Target, a bacterial toxin or one domain of it: MAKFVLSPQAQKSLTQIQRYTFENYGKQQTSLYLNGLRKRMQQLAKSPLDGKPRSEIKTGYYSYYERRHTIYYRIRDTHIDIIDILHQSMEPDRHL

Starting binder, a nanobody (VHH): QVQLVESGGALVQPGGSLRLSCAASGFTSKPLFTRWYRQAPGKEREWVAGIVIGGGSTSYEDSVKGRFTISRDDARNTVYLQMNSLKPEDTAVYYCAALAEDPDDPDRDVLYWGQGTQVTVSS

This is the structural model for those sequences.
């Protein structure tokens, strides 16, 4: 079964997204948004080449734009590693 | 020494078919994925199709979906691109590329390239 593995930084980013969404949109929207991100990462684990190659950042990096965030990941033999999840306004070369 | 060797490129008429091969040798660890790219004269190189070796998942550029199929033969260490319903727009040099972990640094990936094979679709 294909899996995704969150980096320590990706876990921190998800926590920040959860807190921001809760403070601004409430519990129900937070659950929907975070579940949407999780489901996308599960889908990417099953079909890793659906993302956009980002070799300009680093060889082997991929990204996928999901609503207001971009998921950055690497493809491994049996899983994907989630490098980080960045808001659409953030420049990846300053944060990755 | 790592090598990727493409073969199967030819001149074909519109509507025809070709199968390209990408034979791999010299890898110390299995490639993570293999992709086909193409470059037409005067244009930038564009990706065409890819396959993740561990899971077998495939992906295609929109203009080739339904016409091209990527597959592999693990016993021969070869990835194939079956090209059907060829159009003049498919004329290009086709390259395979494989991504693998750097054997000396698991935090680095290395992209290896073949030399290319010419496909020409012309009546």

The site on the toxin combined a hydrophobic patch (P48, L49, Y62, I75) with a charged group of residues (R74, R76, D77), the K58–G60 loop and helical residues A45 and K46. The nanobody's CDR1 and CDR2 loops met the hydrophobic patch, CDR1 also reached the charged group, and CDR3 lay against target T59, G60 and both arginines. Numbering is sequential along each chain and follows no antibody scheme.

Every structure and binding effect below came from a computational model's assessment of the interface, not from measurement. Each candidate altered the incumbent, the best nanobody up to that point, and was compared with it.

## Candidate 1: position 33

The change was F to A at position 33 in CDR1, where the ring had rested against target L49, Y62 and I75. It was predicted to boost binding greatly, and this candidate became the incumbent. A33 made no stable contact, so the gain may have come from removing a ring too bulky for the patch.

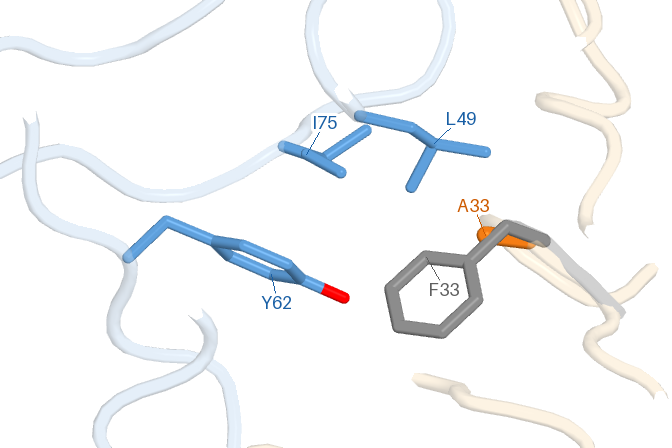
F to A at position 33 beside target L49, Y62 and I75, with the old side chain gray, the new one orange and target residues blue. Only one of the repeated predictions is pictured each time, with dashes for its possible hydrogen bonds; the text follows the consensus of the predictions, so the two can differ.

## Candidate 2: positions 55 and 109

G to S at position 55 accompanied D to K at position 109. G55 had grazed target D77, while D109 had lain against target T59 and G60 and formed salt bridges with R74 and R76. Predicted binding diminished sharply, and the incumbent stayed. The candidate could not be placed confidently, plausibly because lysine brought positive charge to two arginines.

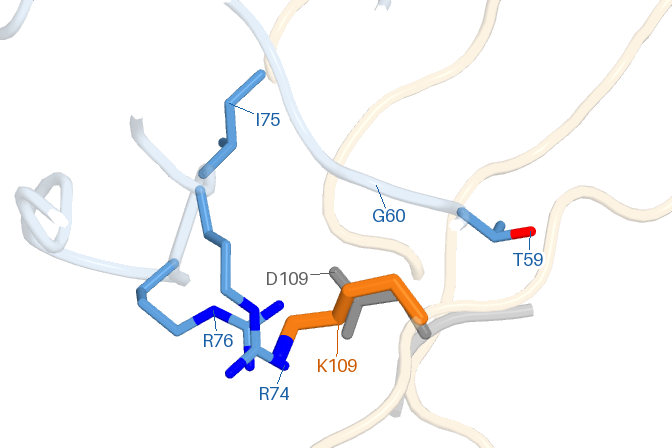
D to K at position 109, overlaid on the incumbent's pose near target T59, R74 and R76.

## Candidate 3: position 99

In CDR3, L to Y at position 99 replaced a side chain touching target G60. The change was predicted to diminish binding greatly and was dropped. Y99 contacted target T59 and G60 and hydrogen-bonded to target S55, while binder V52 reached I75. These added contacts did not explain the loss, though the ring may have fitted poorly.

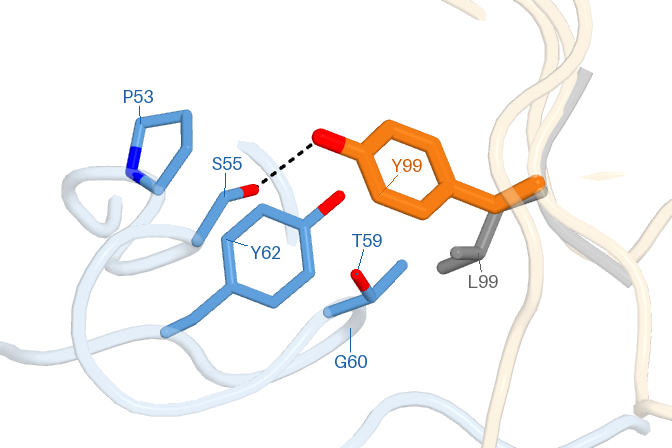
L to Y at position 99 near target S55, T59 and G60.

## Candidate 4: positions 31 and 33

This candidate combined P to I at position 31 with A to V at position 33, neither old residue having had a lasting target contact. Together they were predicted to boost binding, and both were carried forward. I31 made no stable contact, but V33 met target I75. Binder K30 settled against target D77, and binder D107 lost a backbone hydrogen bond to R74. Valine may have filled space without crowding it, although its effect was not isolated.

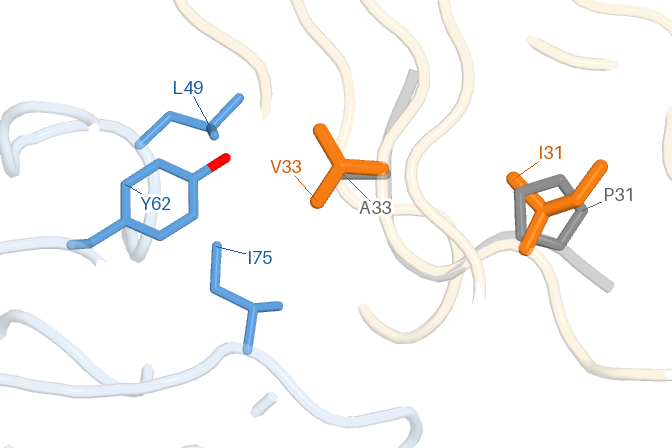
P to I at position 31 and A to V at position 33, with target L49, Y62 and I75.

## Candidate 5: positions 50 and 109

G to Y at position 50 came with D to A at position 109. G50 had only brushed target L49, whereas D109 had paired with both target arginines. A large drop in binding was predicted, leaving the incumbent in place. No reliable pose emerged, and either lost charge pairing or tyrosine's bulk could have been responsible.

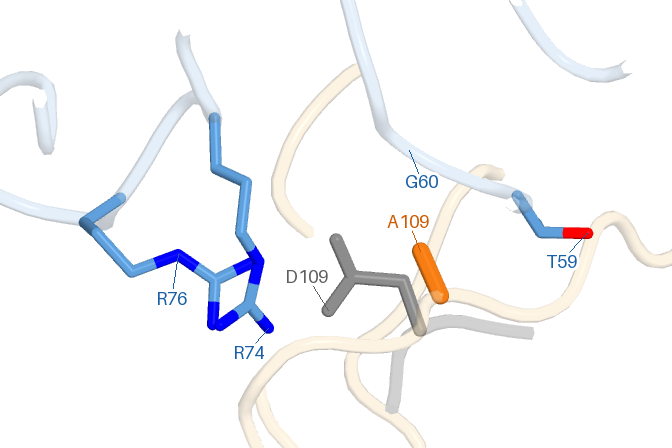
D to A at position 109, overlaid on the incumbent's pose near target R74 and R76.

## Candidate 6: positions 52 and 109

The changes were V to Y at position 52, which had touched target P48 and L49, and D to Y at position 109, the arginines' partner. They were predicted to diminish binding severely and were discarded. Y52 added contact with target I75 and hydrogen bonds to the R76 and D77 backbone. Y109 lay against target T59, G60 and R74 and bonded to the I75 backbone. These gains apparently could not replace the salt bridges and the backbone bonds lost by binder P106 and D107.

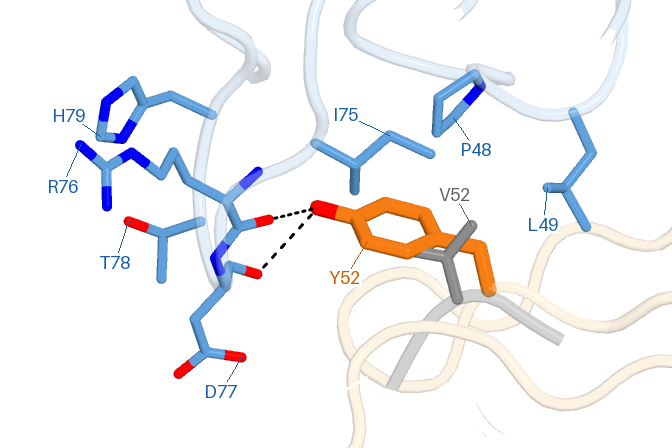
V to Y at position 52 among target P48, L49, I75, R76 and D77.

## Candidate 7: positions 54 and 109

G to K at position 54, on the fringe of target D77, was paired with D to W at position 109, which had bridged to R74 and R76. Modelled binding diminished greatly, so neither was kept. K54 formed a salt bridge with target D77, W109 covered T59, G60 and both arginines, and binder D107 paired with R74. Salt bridges elsewhere seemed a poor substitute for those of D109.

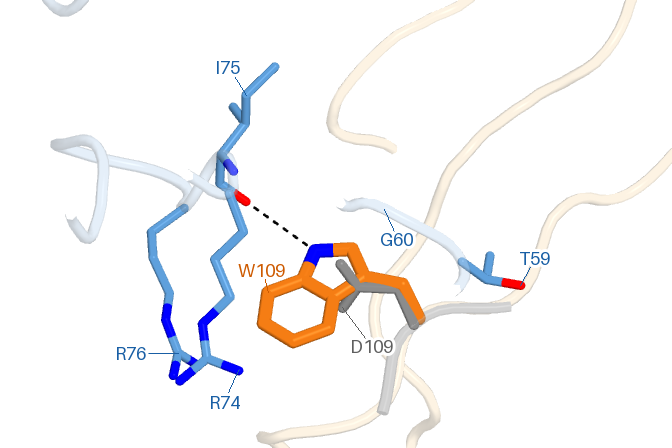
D to W at position 109 beside target T59, G60, R74 and R76.

## Candidate 8: positions 32 and 101

L to K at position 32 and E to D at position 101 altered two partners of target R76, held through packing and a salt bridge respectively. The pair was predicted to diminish binding steeply, and the incumbent remained. K32 bonded to the target I75 backbone but sat near R74 and R76, while D101 approached target D77. Like charges probably repelled at both places, and binder K30 also lost its hold on D77.

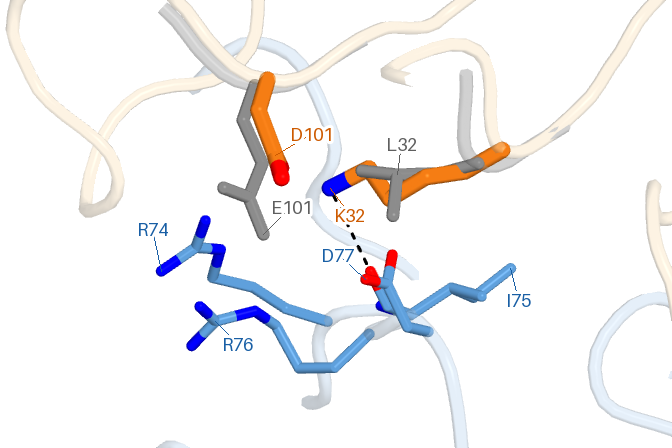
L to K at position 32 and E to D at position 101, with target R74, R76 and D77.

## Candidate 9: positions 30 and 50

Here K to F at position 30 joined G to T at position 50. K30 had formed a salt bridge with target D77, and G50 had skimmed target L49. Binding was predicted to diminish greatly, and both were set aside. The pose was uncertain; losing the salt bridge was a plausible cause, but threonine may have contributed.

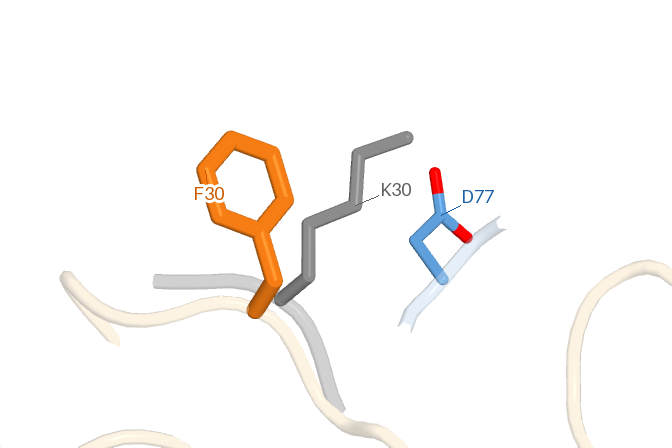
K to F at position 30, overlaid on the incumbent's pose beside target D77.

## Candidate 10: positions 30 and 108

K to N at position 30, the partner of target D77, was combined with R to D at position 108, which had scarcely reached target R74. The candidate was predicted to diminish binding and was not adopted. N30 had no stable contact, while D108 formed a salt bridge with target K58. The new pairing apparently failed to offset the lost one.

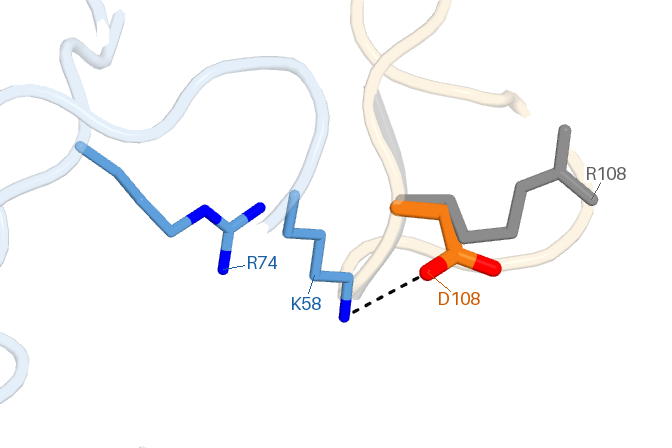
R to D at position 108 near target K58 and R74.

## Candidate 11: position 99

L to D at position 99 exchanged the leucine resting on target G60 for an acid. Predicted binding diminished, and leucine stayed. D99 hydrogen-bonded to target Y62 but gave up G60. Taken with the tyrosine result, this suggested a preference for a medium-sized, nonpolar side chain.

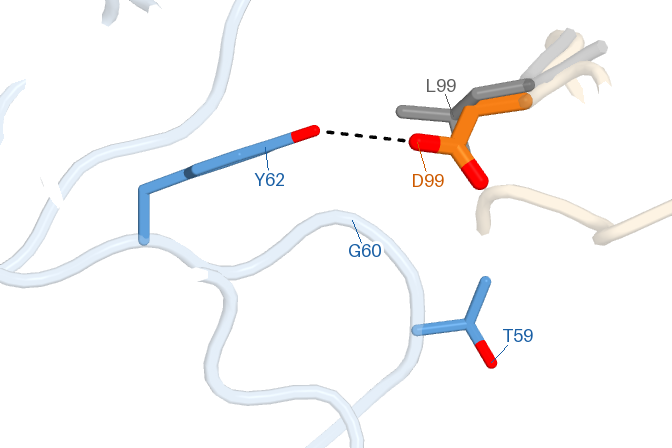
L to D at position 99 beside target T59, G60 and Y62.

## Candidate 12: positions 50 and 106

G to V at position 50 came with P to Q at position 106. G50 had lightly touched target L49, and the P106 backbone had hydrogen-bonded to target R74. Binding was predicted to be essentially unchanged, so the incumbent was retained. V50 met target L49, Q106 kept the bond, and binder L32, V52 and S57 gained contacts without evident benefit. A bond made through the backbone probably depended little on the side chain.

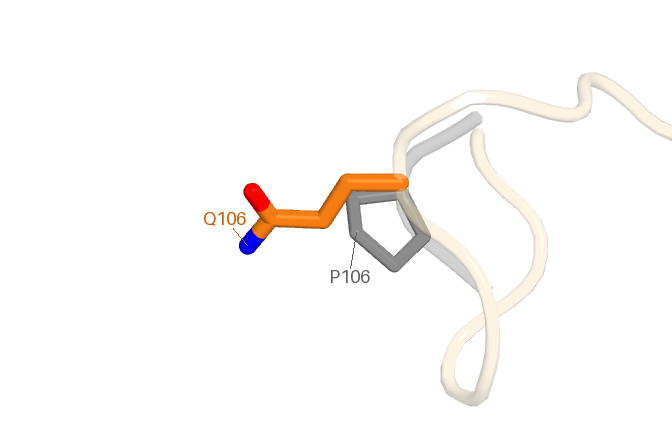
P to Q at position 106, with no target residue near enough to draw.

## Candidate 13: positions 52 and 107

This candidate carried V to R at position 52 and D to W at position 107. V52 had sat on target P48 and L49, and the D107 backbone had bonded to target K58. The changes were predicted to diminish binding and were dropped. R52 kept those contacts, adding target I75 and hydrogen bonds to the R76 and H79 backbone, while the W107 backbone bonded to R74 instead. A long, charged residue may have suited the hydrophobic patch poorly, or the K58 bond may have mattered.

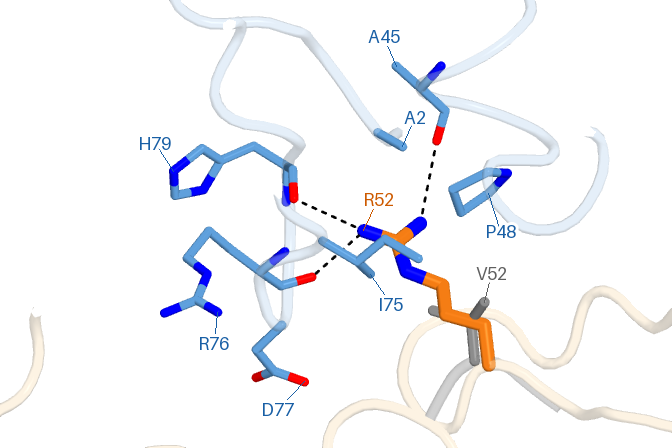
V to R at position 52 among target P48, I75, R76 and H79.

## Candidate 14: position 101

Made alone, E to D at position 101 shortened the acid paired with target R76. This diminished predicted binding, and glutamate was kept. D101 still formed the salt bridge, so the contacts offered no explanation, though the longer side chain may have allowed better geometry.

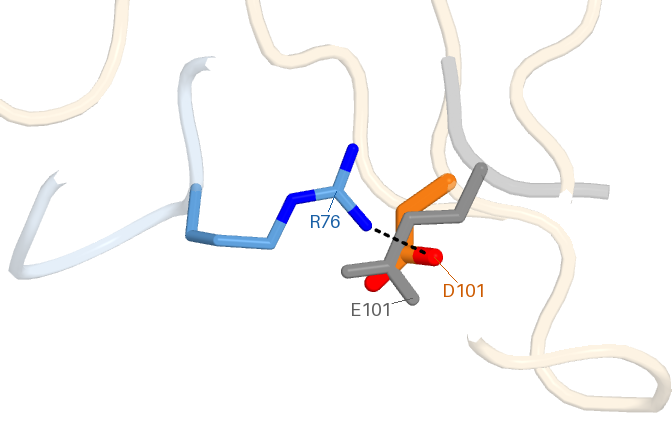
E to D at position 101 beside target R76.

## Candidate 15: position 108

R to D at position 108, at the edge of target R74, was now the only change. Predicted binding stayed about level, and the incumbent stood. D108 again paired with target K58, and the binder's D107 backbone bonded to R74. The neutral result pointed to the loss of K30 as the likely problem in candidate 10.

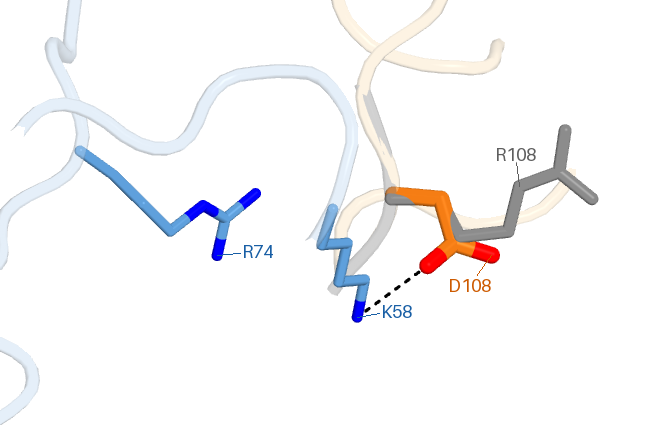
R to D at position 108 with target K58 and R74.

## Candidate 16: positions 32 and 52

L to A at position 32, which had leaned on target R76, accompanied V to Y at position 52, which had contacted target P48 and L49. The combination was predicted to diminish binding and was not kept. A32 touched target I75 instead of R76. Y52 traded target L49 for I75 and bonded to the H79 backbone, while binder V33 and S57 gained contacts. Either lost leucine packing or extra bulk at position 52 could have outweighed those gains.

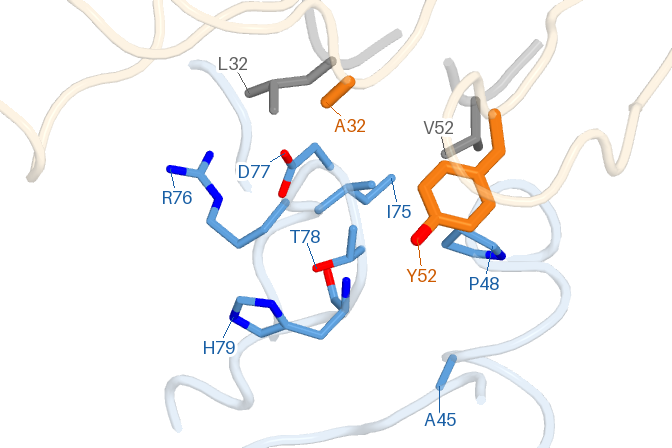
L to A at position 32 and V to Y at position 52, with target P48, I75, R76 and H79.

## Candidate 17: positions 35 and 55

R to F at position 35 was paired with G to N at position 55. Both old contacts had been marginal, R35 with target P53 and Y62, and G55 with target D77. The changes were predicted to boost binding, making this the incumbent. F35 only brushed target L49 and Y62, whereas N55 hydrogen-bonded to the backbone of target A45 and K46. Binder V33 gained L49, and binder D109 lost G60. The new bonds may have helped, as might removing a charge near the hydrophobic patch.

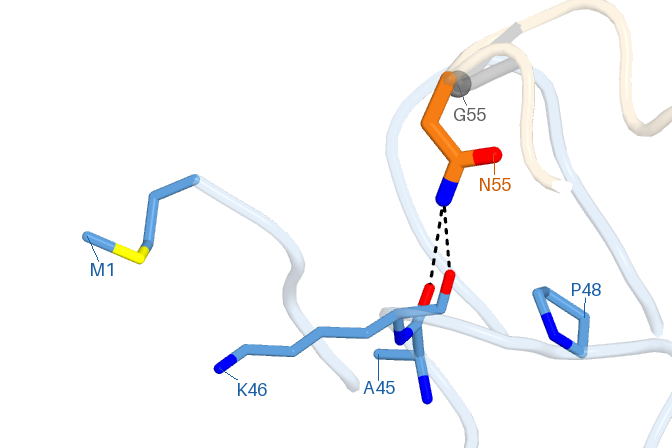
G to N at position 55 near target A45, K46 and P48.

## Candidate 18: positions 33 and 109

V to M at position 33 came with D to T at position 109. V33 had contacted target L49 and I75, and D109 had touched target T59 and paired with both arginines. Binding was predicted to diminish greatly, and the incumbent held. No dependable pose was found, plausibly because the acid was gone, although methionine may also have crowded the patch.

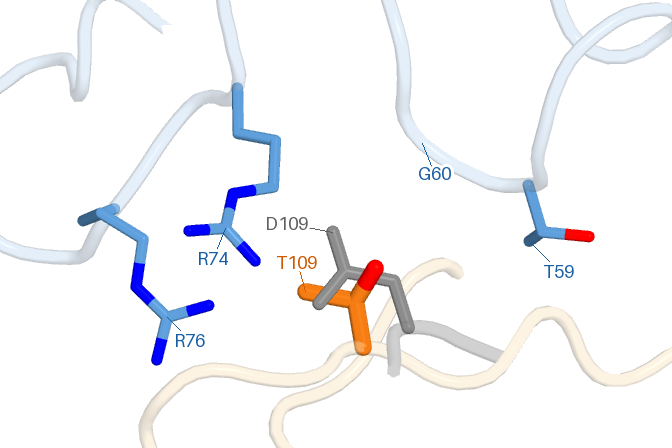
D to T at position 109, overlaid on the incumbent's pose near target T59, R74 and R76.

## The resulting design

Candidate 17 was the best overall, with predicted binding far above the start, from which it differed by I31, V33, F35 and N55.

Its sequence: QVQLVESGGALVQPGGSLRLSCAASGFTSKILVTFWYRQAPGKEREWVAGIVIGNGSTSYEDSVKGRFTISRDDARNTVYLQMNSLKPEDTAVYYCAALAEDPDDPDRDVLYWGQGTQVTVSS

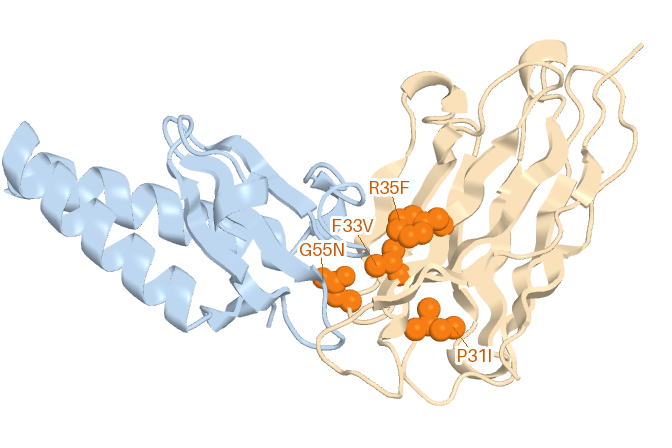
The whole final complex, with the target pale blue, the binder pale orange and side chains that differ from the start as orange spheres.

The predictions favored complementary charges: an acid at binder position 109 for target R74 and R76, and lysine at 30 for target D77. Every candidate lacking D109 fared far worse, though each carried a second change. Glutamate was preferred to aspartate at 101, even though its salt bridge was not among the final contacts.

For packing, they favored modest aliphatic side chains, with binder V33 and V52 on the hydrophobic patch, L32 on target R76 and L99 on target G60. Around these, small polar residues at binder 55 and 57 bonded to the target's helical backbone, S59 rested on target L49, and the binder's backbone at 106 and 107 engaged target R74 and K58.

The predictions argued against aromatic bulk at binder 33 and 99, an acid at 99 and, less directly, large residues at 52 or positive charge at 32 and 109. Additional contacts often brought no predicted benefit, especially when an existing charge pair was lost.